The target is an ATP-binding protein.

Target sequence: MTDADGQRDESGSGPVSIGRMTLYPEPESVARARRWFRKFLDPYDLSCSLDDCVLMISELVTNAILYGEAEDEWRVRVEWWRVNEALRVDVHNPGFPAHVRMRQPTADEAHGRGLCLVNELSDSWSAGPSPFGGTVVSFLVDGAWKS

Starting nanobody (numbered sequentially, not by an antibody scheme): QVQLVESGGGLVQAGDSLRLSCAASGRTRYLRLMAWFRQAPGKEREFVAAIILMLGETYYADSVRGRFTISKDNAKNTVNLRMNSLKSEDTAIYYCAAYRTVLPPSKLLNYPRAYWGQGTQVTVSS

In silico complex, binder last:
């Protein structure tokens, strides 16, 4: 099976890194994340709603800042990938290991409202341990790429 | 380190209003949530109100909802508690608390890394 990009046969089984950013855990970083993500995705011809993706990133970065332990020298890390036809976005929160349980929407969790939005706007989402320490929350949008 | 200083307590009559302030100093850029608690004689310290500093979202104990308002002063690292329609049962020492993470109200009292002020007395006479 030939990849549409004309590159080596990558089999399409592995995620392809598209971009990343790191952000200080401060309120101004939410707006910065939105602007930077839009700028990086501008040259791509997307089939999905970029606005929905920006909204989901905004909520996950906000959650990382609010629920991460405030410490010197930690940063929110955002990475986005092409996974076959899907866009995957990973938001790493090294300051939030104690709150993995709270990534699922519940009536009991006031700070879980952002995850409700991600659940509604994405095709799937997950949370788990991050290789950078702490937790990662990921969302996936199927059929995101026009090629 | 974060230091918290409460002010505005005093003796008032039932039905009066009073405004408490809590000024935070030190490494305040990492604070995410500030709260008021109170402790009446012979009772356990109880939650009164909280505000998420970044979002401005507020939370209240049922006993004060509609009468008390928590707010922040963005310019001064100060959180206020406006207390209206005071009742004798509002008599207590009021404590300011600050947190480097957001927690639900039920988790705030026993969080080991909370910062606490020394308290300010509010006395409501009949």

All structures and effects on binding here are a prediction model's best guesses, and none has been measured.

## Round 1: Arg29 and Thr101

Taken together, the binder mutations Arg29 to Leu and Thr101 to Lys appear to disfavor predicted binding. In the parent, here the starting design, Arg29 in CDR1 forms a salt bridge with target Glu26, and Thr101 in CDR3 hydrogen-bonds to the backbone of target Tyr67. Leucine cannot keep the salt bridge, but the variant has no reliable pose, and the loss can't be assigned to either mutation.

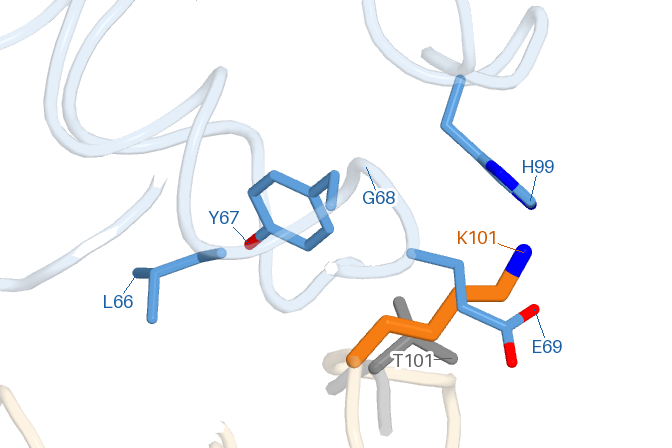
Thr101 to Lys near target Tyr67 and Glu69, with the old side chain gray, the new one orange and target residues blue. The close-ups each come from a single predicted structure, whose polar contacts are dashed; some don't hold up in repeat predictions, and the text doesn't count them.

## Round 2: Met54

Next to the parent, the Met54 to Leu variant is predicted to bind much worse. Met54 in CDR2 rests against target Pro27, Thr62 and Leu66. Leucine is also hydrophobic, but shorter and branched, so it may fit that patch poorly in this orientation. The model cannot place the variant with confidence.

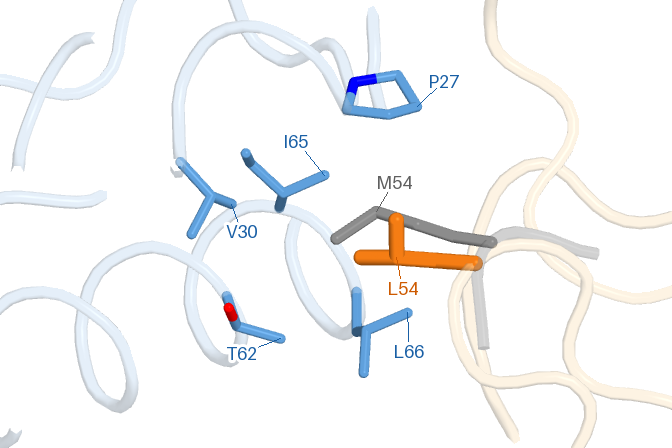
Met54 to Leu beside target Pro27, Thr62 and Leu66.

## Round 3: Thr101 and Tyr111

Carrying Thr101 to Lys and Tyr111 to His, the binder forms a weaker predicted interaction than the parent does. Both CDR3 residues make hydrogen bonds in the parent, Thr101 to the backbone of target Tyr67 and Tyr111 to target Glu69. No dependable pose shows what replaces them. The lysine is common to this round and round 1, which makes it a suspect, though neither isolates it.

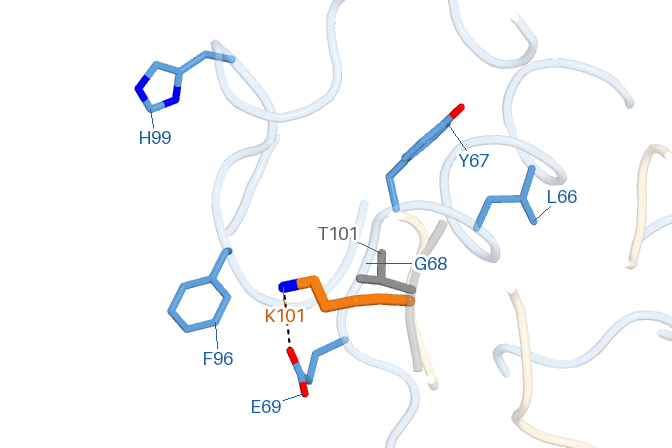
Thr101 to Lys near target Leu66, Tyr67 and Glu69.

## Round 4: Arg29 and Met54

As a pair, Arg29 to Leu and Met54 to Leu appear to disfavor binding strongly in the model. They remove the charge that pairs with target Glu26 and reshape the side chain lying against target Pro27, Thr62 and Leu66. The variant's placement is uncertain. Leu54 caused a large drop alone, so this says little about position 29.

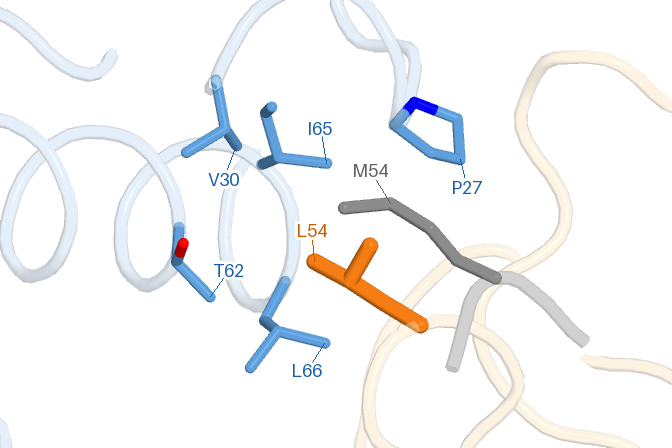
Met54 to Leu with target Pro27, Thr62, Ile65 and Leu66.

## Round 5: Tyr59, Arg100 and Arg113

Compared with the parent, the variant with Tyr59 to His, Arg100 to Gly and Arg113 to Tyr is expected to bind far worse. Tyr59 in CDR2 has no lasting contact with the target. In CDR3, Arg100 hydrogen-bonds to the backbone of target Ala70 and Arg113 forms a salt bridge with target Glu69. Removing two positive charges beside an acidic loop is a plausible cause, although no trustworthy pose confirms it.

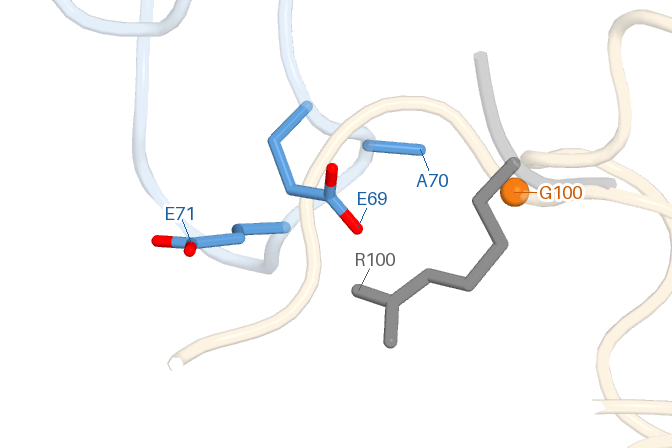
Arg100 to Gly near target Glu69, Ala70 and Glu71, with the variant laid onto the parent's pose.

## Round 6: Ile52

Carrying Ile52 to His, the binder forms a much weaker computed interaction than the parent does. Ile52 in CDR2 only grazes target Leu66, and the variant has no convincing pose. So marginal a contact doesn't explain so large a drop.

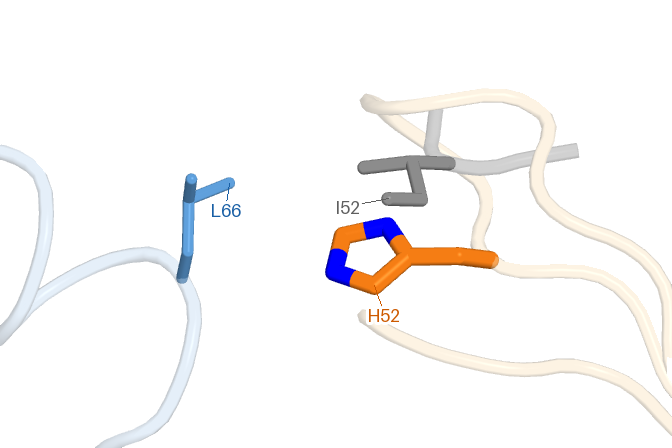
Ile52 to His beside target Leu66.

## Round 7: Leu103 and Lys107

Taken together, Leu103 to Val and Lys107 to Glu appear to favor predicted binding. In CDR3, Leu103 just brushes target His99, and valine makes no steady contact. Lys107 has no stable partner, whereas Glu107 forms a salt bridge with target Arg101. Binder Arg113 also gains packing against target Phe96. Reversing the charge near a target arginine is the likeliest explanation, but neither mutation is tested alone. Both go into the new parent.

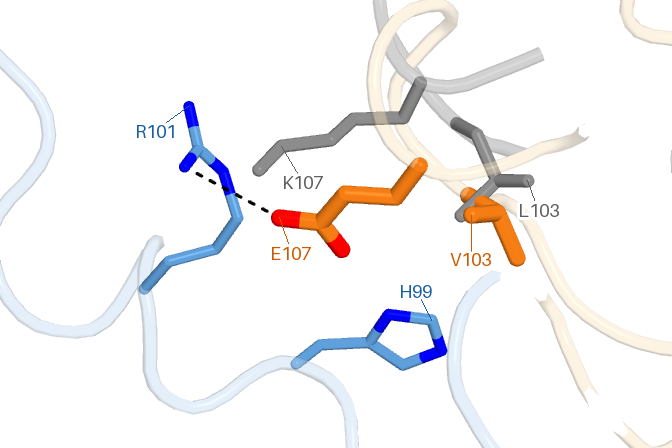
Lys107 to Glu and Leu103 to Val, with target His99 and Arg101.

## Round 8: Thr101

Next to the new parent, the Thr101 to Lys variant is predicted to bind worse. Thr101 now hydrogen-bonds to the backbones of target Leu66 and Tyr67 and packs against target Glu69. Lysine keeps only the packing, and the binder shifts.

Binder Arg27 gains a salt bridge with target Asp72, binder Tyr30 leans on that same aspartate, and binder Arg32 meets target Leu66. In exchange, the binder loses the hydrogen bond from Tyr30 to target Glu73, the packing of Arg100 on target Glu69, and the salt bridge from Glu107 to target Arg101. Threonine's short hydroxyl-bearing side chain seems to suit this parent's pose better, and it stays.

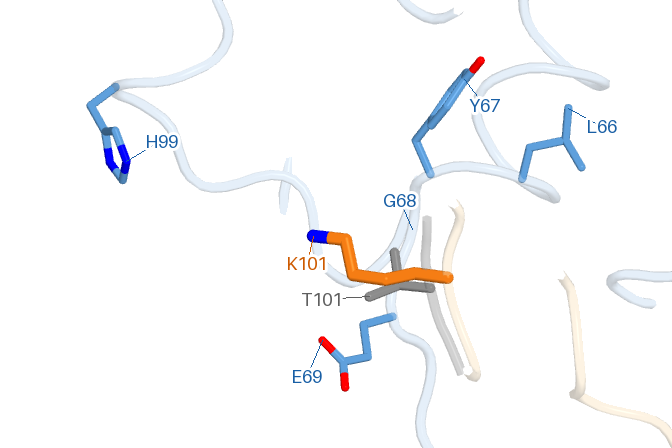
Thr101 to Lys with target Leu66, Tyr67, Gly68 and Glu69.

## Round 9: Arg32

Carrying Arg32 to Phe, the binder forms a far weaker modelled interaction than the parent does. Arg32 in CDR1 hydrogen-bonds to the backbones of target Pro25 and Ile65 and also packs against that isoleucine. A phenyl ring offers bulk but no hydrogen-bond donors, which probably explains why the model finds no reliable pose.

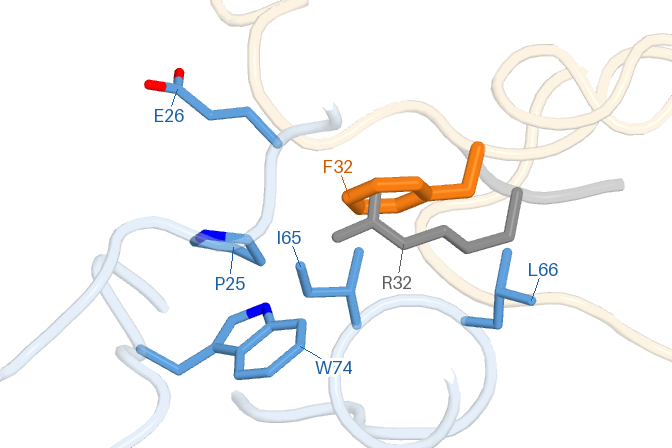
Arg32 to Phe among target Pro25, Ile65, Leu66 and Trp74.

## Round 10: Arg32

Taken on its own, Arg32 to Leu appears to disfavor predicted binding heavily. Leucine could in principle pack against target Ile65, but it cannot replace arginine's bonds to the target backbone, and again the pose is unresolved. With aromatic and aliphatic replacements both faring badly, arginine's reach and polar tip seem to be what counts.

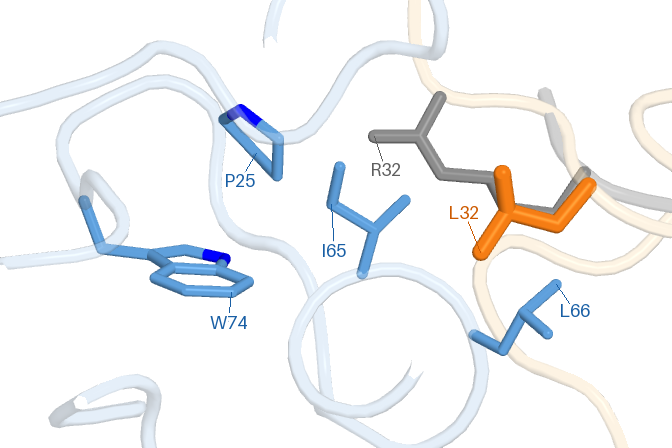
Arg32 to Leu near target Pro25, Ile65 and Trp74.

## Round 11: Ile52, Met54 and Thr101

Next to the parent, the variant combining Ile52 to His, Met54 to Leu and Thr101 to Lys is predicted to bind better. The binder settles into a shifted pose. His52 grazes target Leu66 as isoleucine did. Leu54 packs against target Ile65 and Leu66, giving up methionine's contacts with target Pro27 and Thr62. Lys101 drops threonine's backbone hydrogen bonds and lies along target Glu69, Ala70 and Glu71, an acidic stretch that should suit a long, positive side chain.

In CDR1, Arg29 gains packing with target Tyr24 and Tyr30 with target Trp74, while Arg32 adds a hydrogen bond to the backbone of target Gly68. The binder loses Tyr30's hydrogen bond to target Glu73, along with the packing of Arg32 on target Ile65 and of Arg100 on target Glu69.

Each mutation fared worse alone, although His52 and Leu54 were tried before round 7 changed the parent. The likely lesson is that side chains ill suited to one pose can work together in another. All three carry forward.

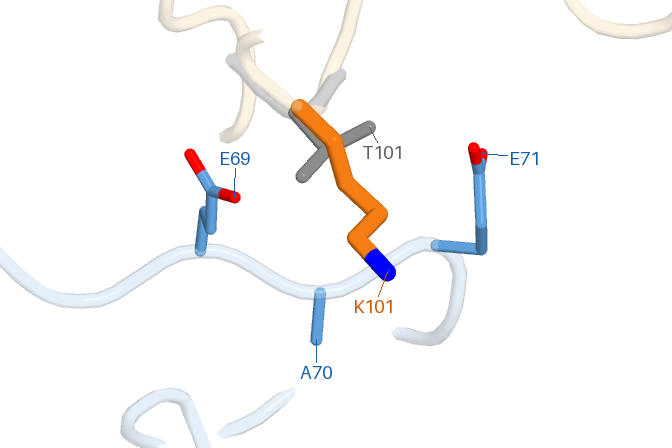
Thr101 to Lys along target Glu69, Ala70 and Glu71, with the old binder laid onto the new pose.

## Round 12: Arg32 and Arg100

Carrying Arg32 to Trp and Arg100 to Thr, the binder forms a much weaker predicted interaction than the parent does. Arg32 now bonds to the backbones of target Pro25, Ile65 and Gly68, while Arg100 packs against target Glu71 and bonds to its backbone. Tryptophan is unlikely to reproduce that network, and threonine is short and uncharged. The variant can't be placed reliably. Given rounds 9 and 10, losing Arg32 could account for the whole drop.

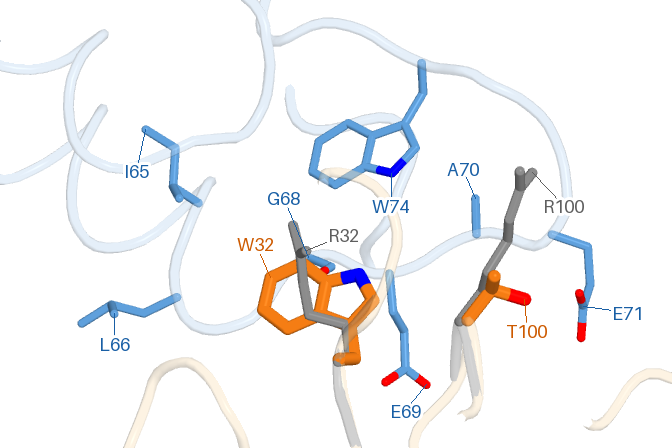
Arg32 to Trp and Arg100 to Thr near target Ile65, Gly68 and Glu71, with the variant laid onto the parent's pose.

## Round 13: Leu54 and Arg113

In combination, Leu54 to Val and Arg113 to Pro appear to disfavor binding strongly in the model. Leu54 covers target Ile65 and Leu66, and Arg113 rests against target Glu71. Valine may be too short for the hydrophobic patch, while proline removes a charge and constrains the CDR3 backbone. With no dependable pose, either could be responsible.

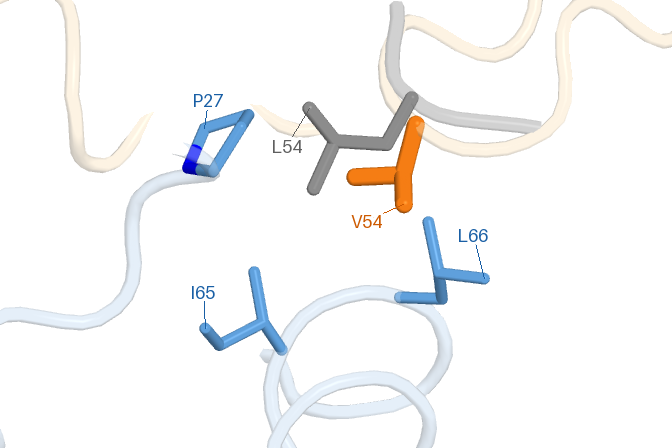
Leu54 to Val near target Pro27, Ile65 and Leu66, with the variant laid onto the parent's pose.

## Round 14: Val102

Next to the parent, the Val102 to Ala variant is predicted to bind about equally well. In this pose the CDR3 residue makes a backbone hydrogen bond to target Glu69, and alanine keeps it. Valine's extra methyl groups apparently add little. With no gain, the parent keeps Val102.

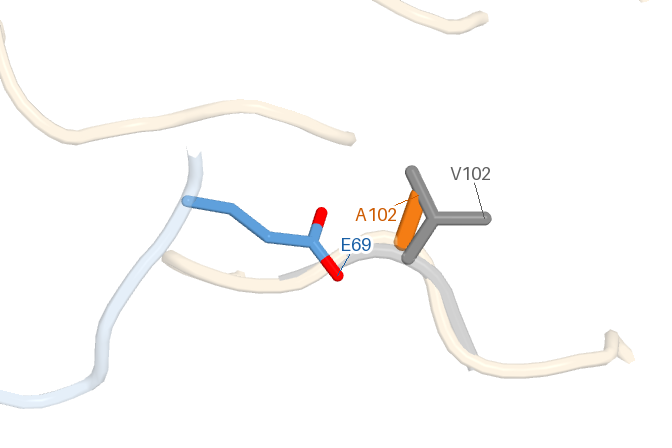
Val102 to Ala beside target Glu69.

## Round 15: Tyr30 and Arg113

Carrying Tyr30 to Lys and Arg113 to Thr, the binder forms a far weaker computed interaction than the parent does. Tyr30 nestles against target Pro25, Glu73 and Trp74, where lysine would lack a flat ring for packing. Threonine lacks the length and charge of Arg113 beside target Glu71. The pose is uncertain and the two effects can't be separated.

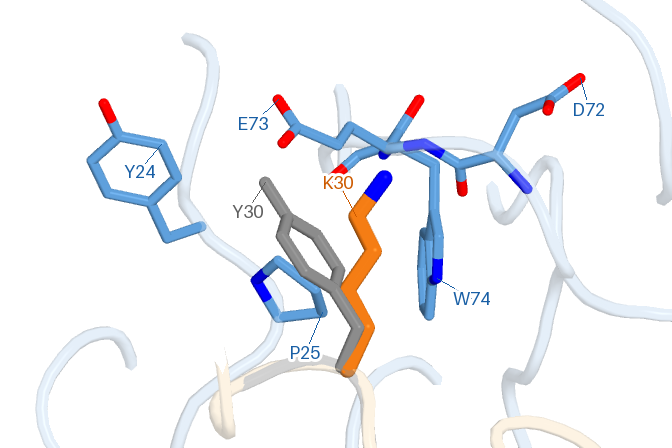
Tyr30 to Lys near target Pro25, Glu73 and Trp74, with the variant laid onto the parent's pose.

## Round 16: Tyr111

Taken on its own, Tyr111 to His appears to favor predicted binding. Tyrosine hydrogen-bonds to target Glu71 and packs against it, and histidine keeps only the hydrogen bond. A smaller polar ring may sit more easily by the acidic loop, but the contacts don't really explain the gain. The mutation is kept. It was also part of the drop in round 3, on a different parent and alongside Lys101.

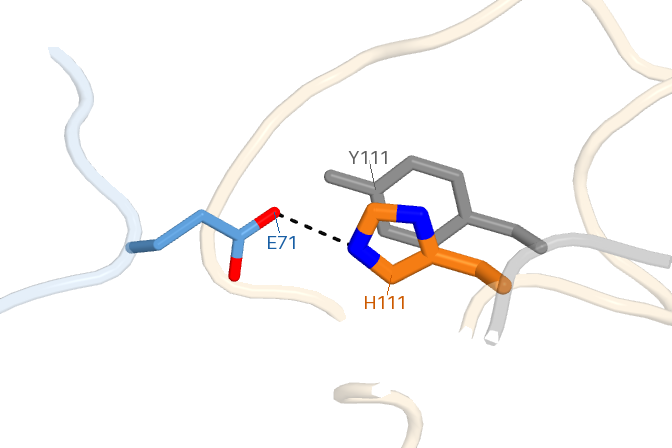
Tyr111 to His beside target Glu71.

## What the target wants

The round 16 variant is the best overall. It carries His52, Leu54, Lys101, Val103, Glu107 and His111 and is predicted to bind far better than the start, though its modelled interface is only moderately confident.

Final sequence: QVQLVESGGGLVQAGDSLRLSCAASGRTRYLRLMAWFRQAPGKEREFVAAIHLLLGETYYADSVRGRFTISKDNAKNTVNLRMNSLKSEDTAIYYCAAYRKVVPPSELLNHPRAYWGQGTQVTVSS

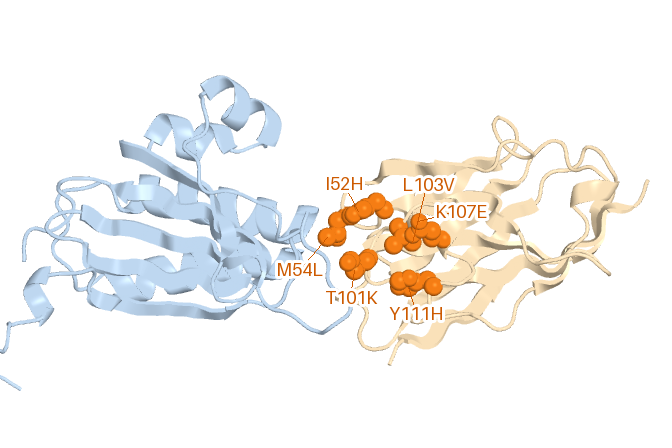
The final complex, with the target pale blue, the binder pale orange and side chains that differ from the start as orange spheres.

The predictions favor positive and hydrogen-bonding side chains along the target's acidic loop, from Glu69 to Glu73. Binder Arg100, Lys101, His111 and Arg113 all converge on target Glu71. Binder Arg113 also forms a salt bridge with target Asp72, as binder Arg27 does with target Glu73. Position 102 contributes its backbone and tolerates alanine. Binder Glu107 arrived with an improvement, but its salt bridge is not among the final contacts.

In CDR1, the clearest preference is for Arg32, which ties together the backbones of target Pro25, Ile65 and Gly68. The model also places Arg29 against target Tyr24 and Glu26, and the ring of Tyr30 against target Pro25 and Trp74, though neither is tested alone. In CDR2, it favors hydrophobic side chains at 54 and 55, covering target Ile65, Leu66 and Tyr67 at the end of a helix.

The predictions argue against hydrophobic replacements for Arg32. They also discourage removing Arg100 or Arg113, although those changes always came with others. Finally, they favor treating His52, Leu54 and Lys101 as a set, since each lowers predicted binding when introduced alone.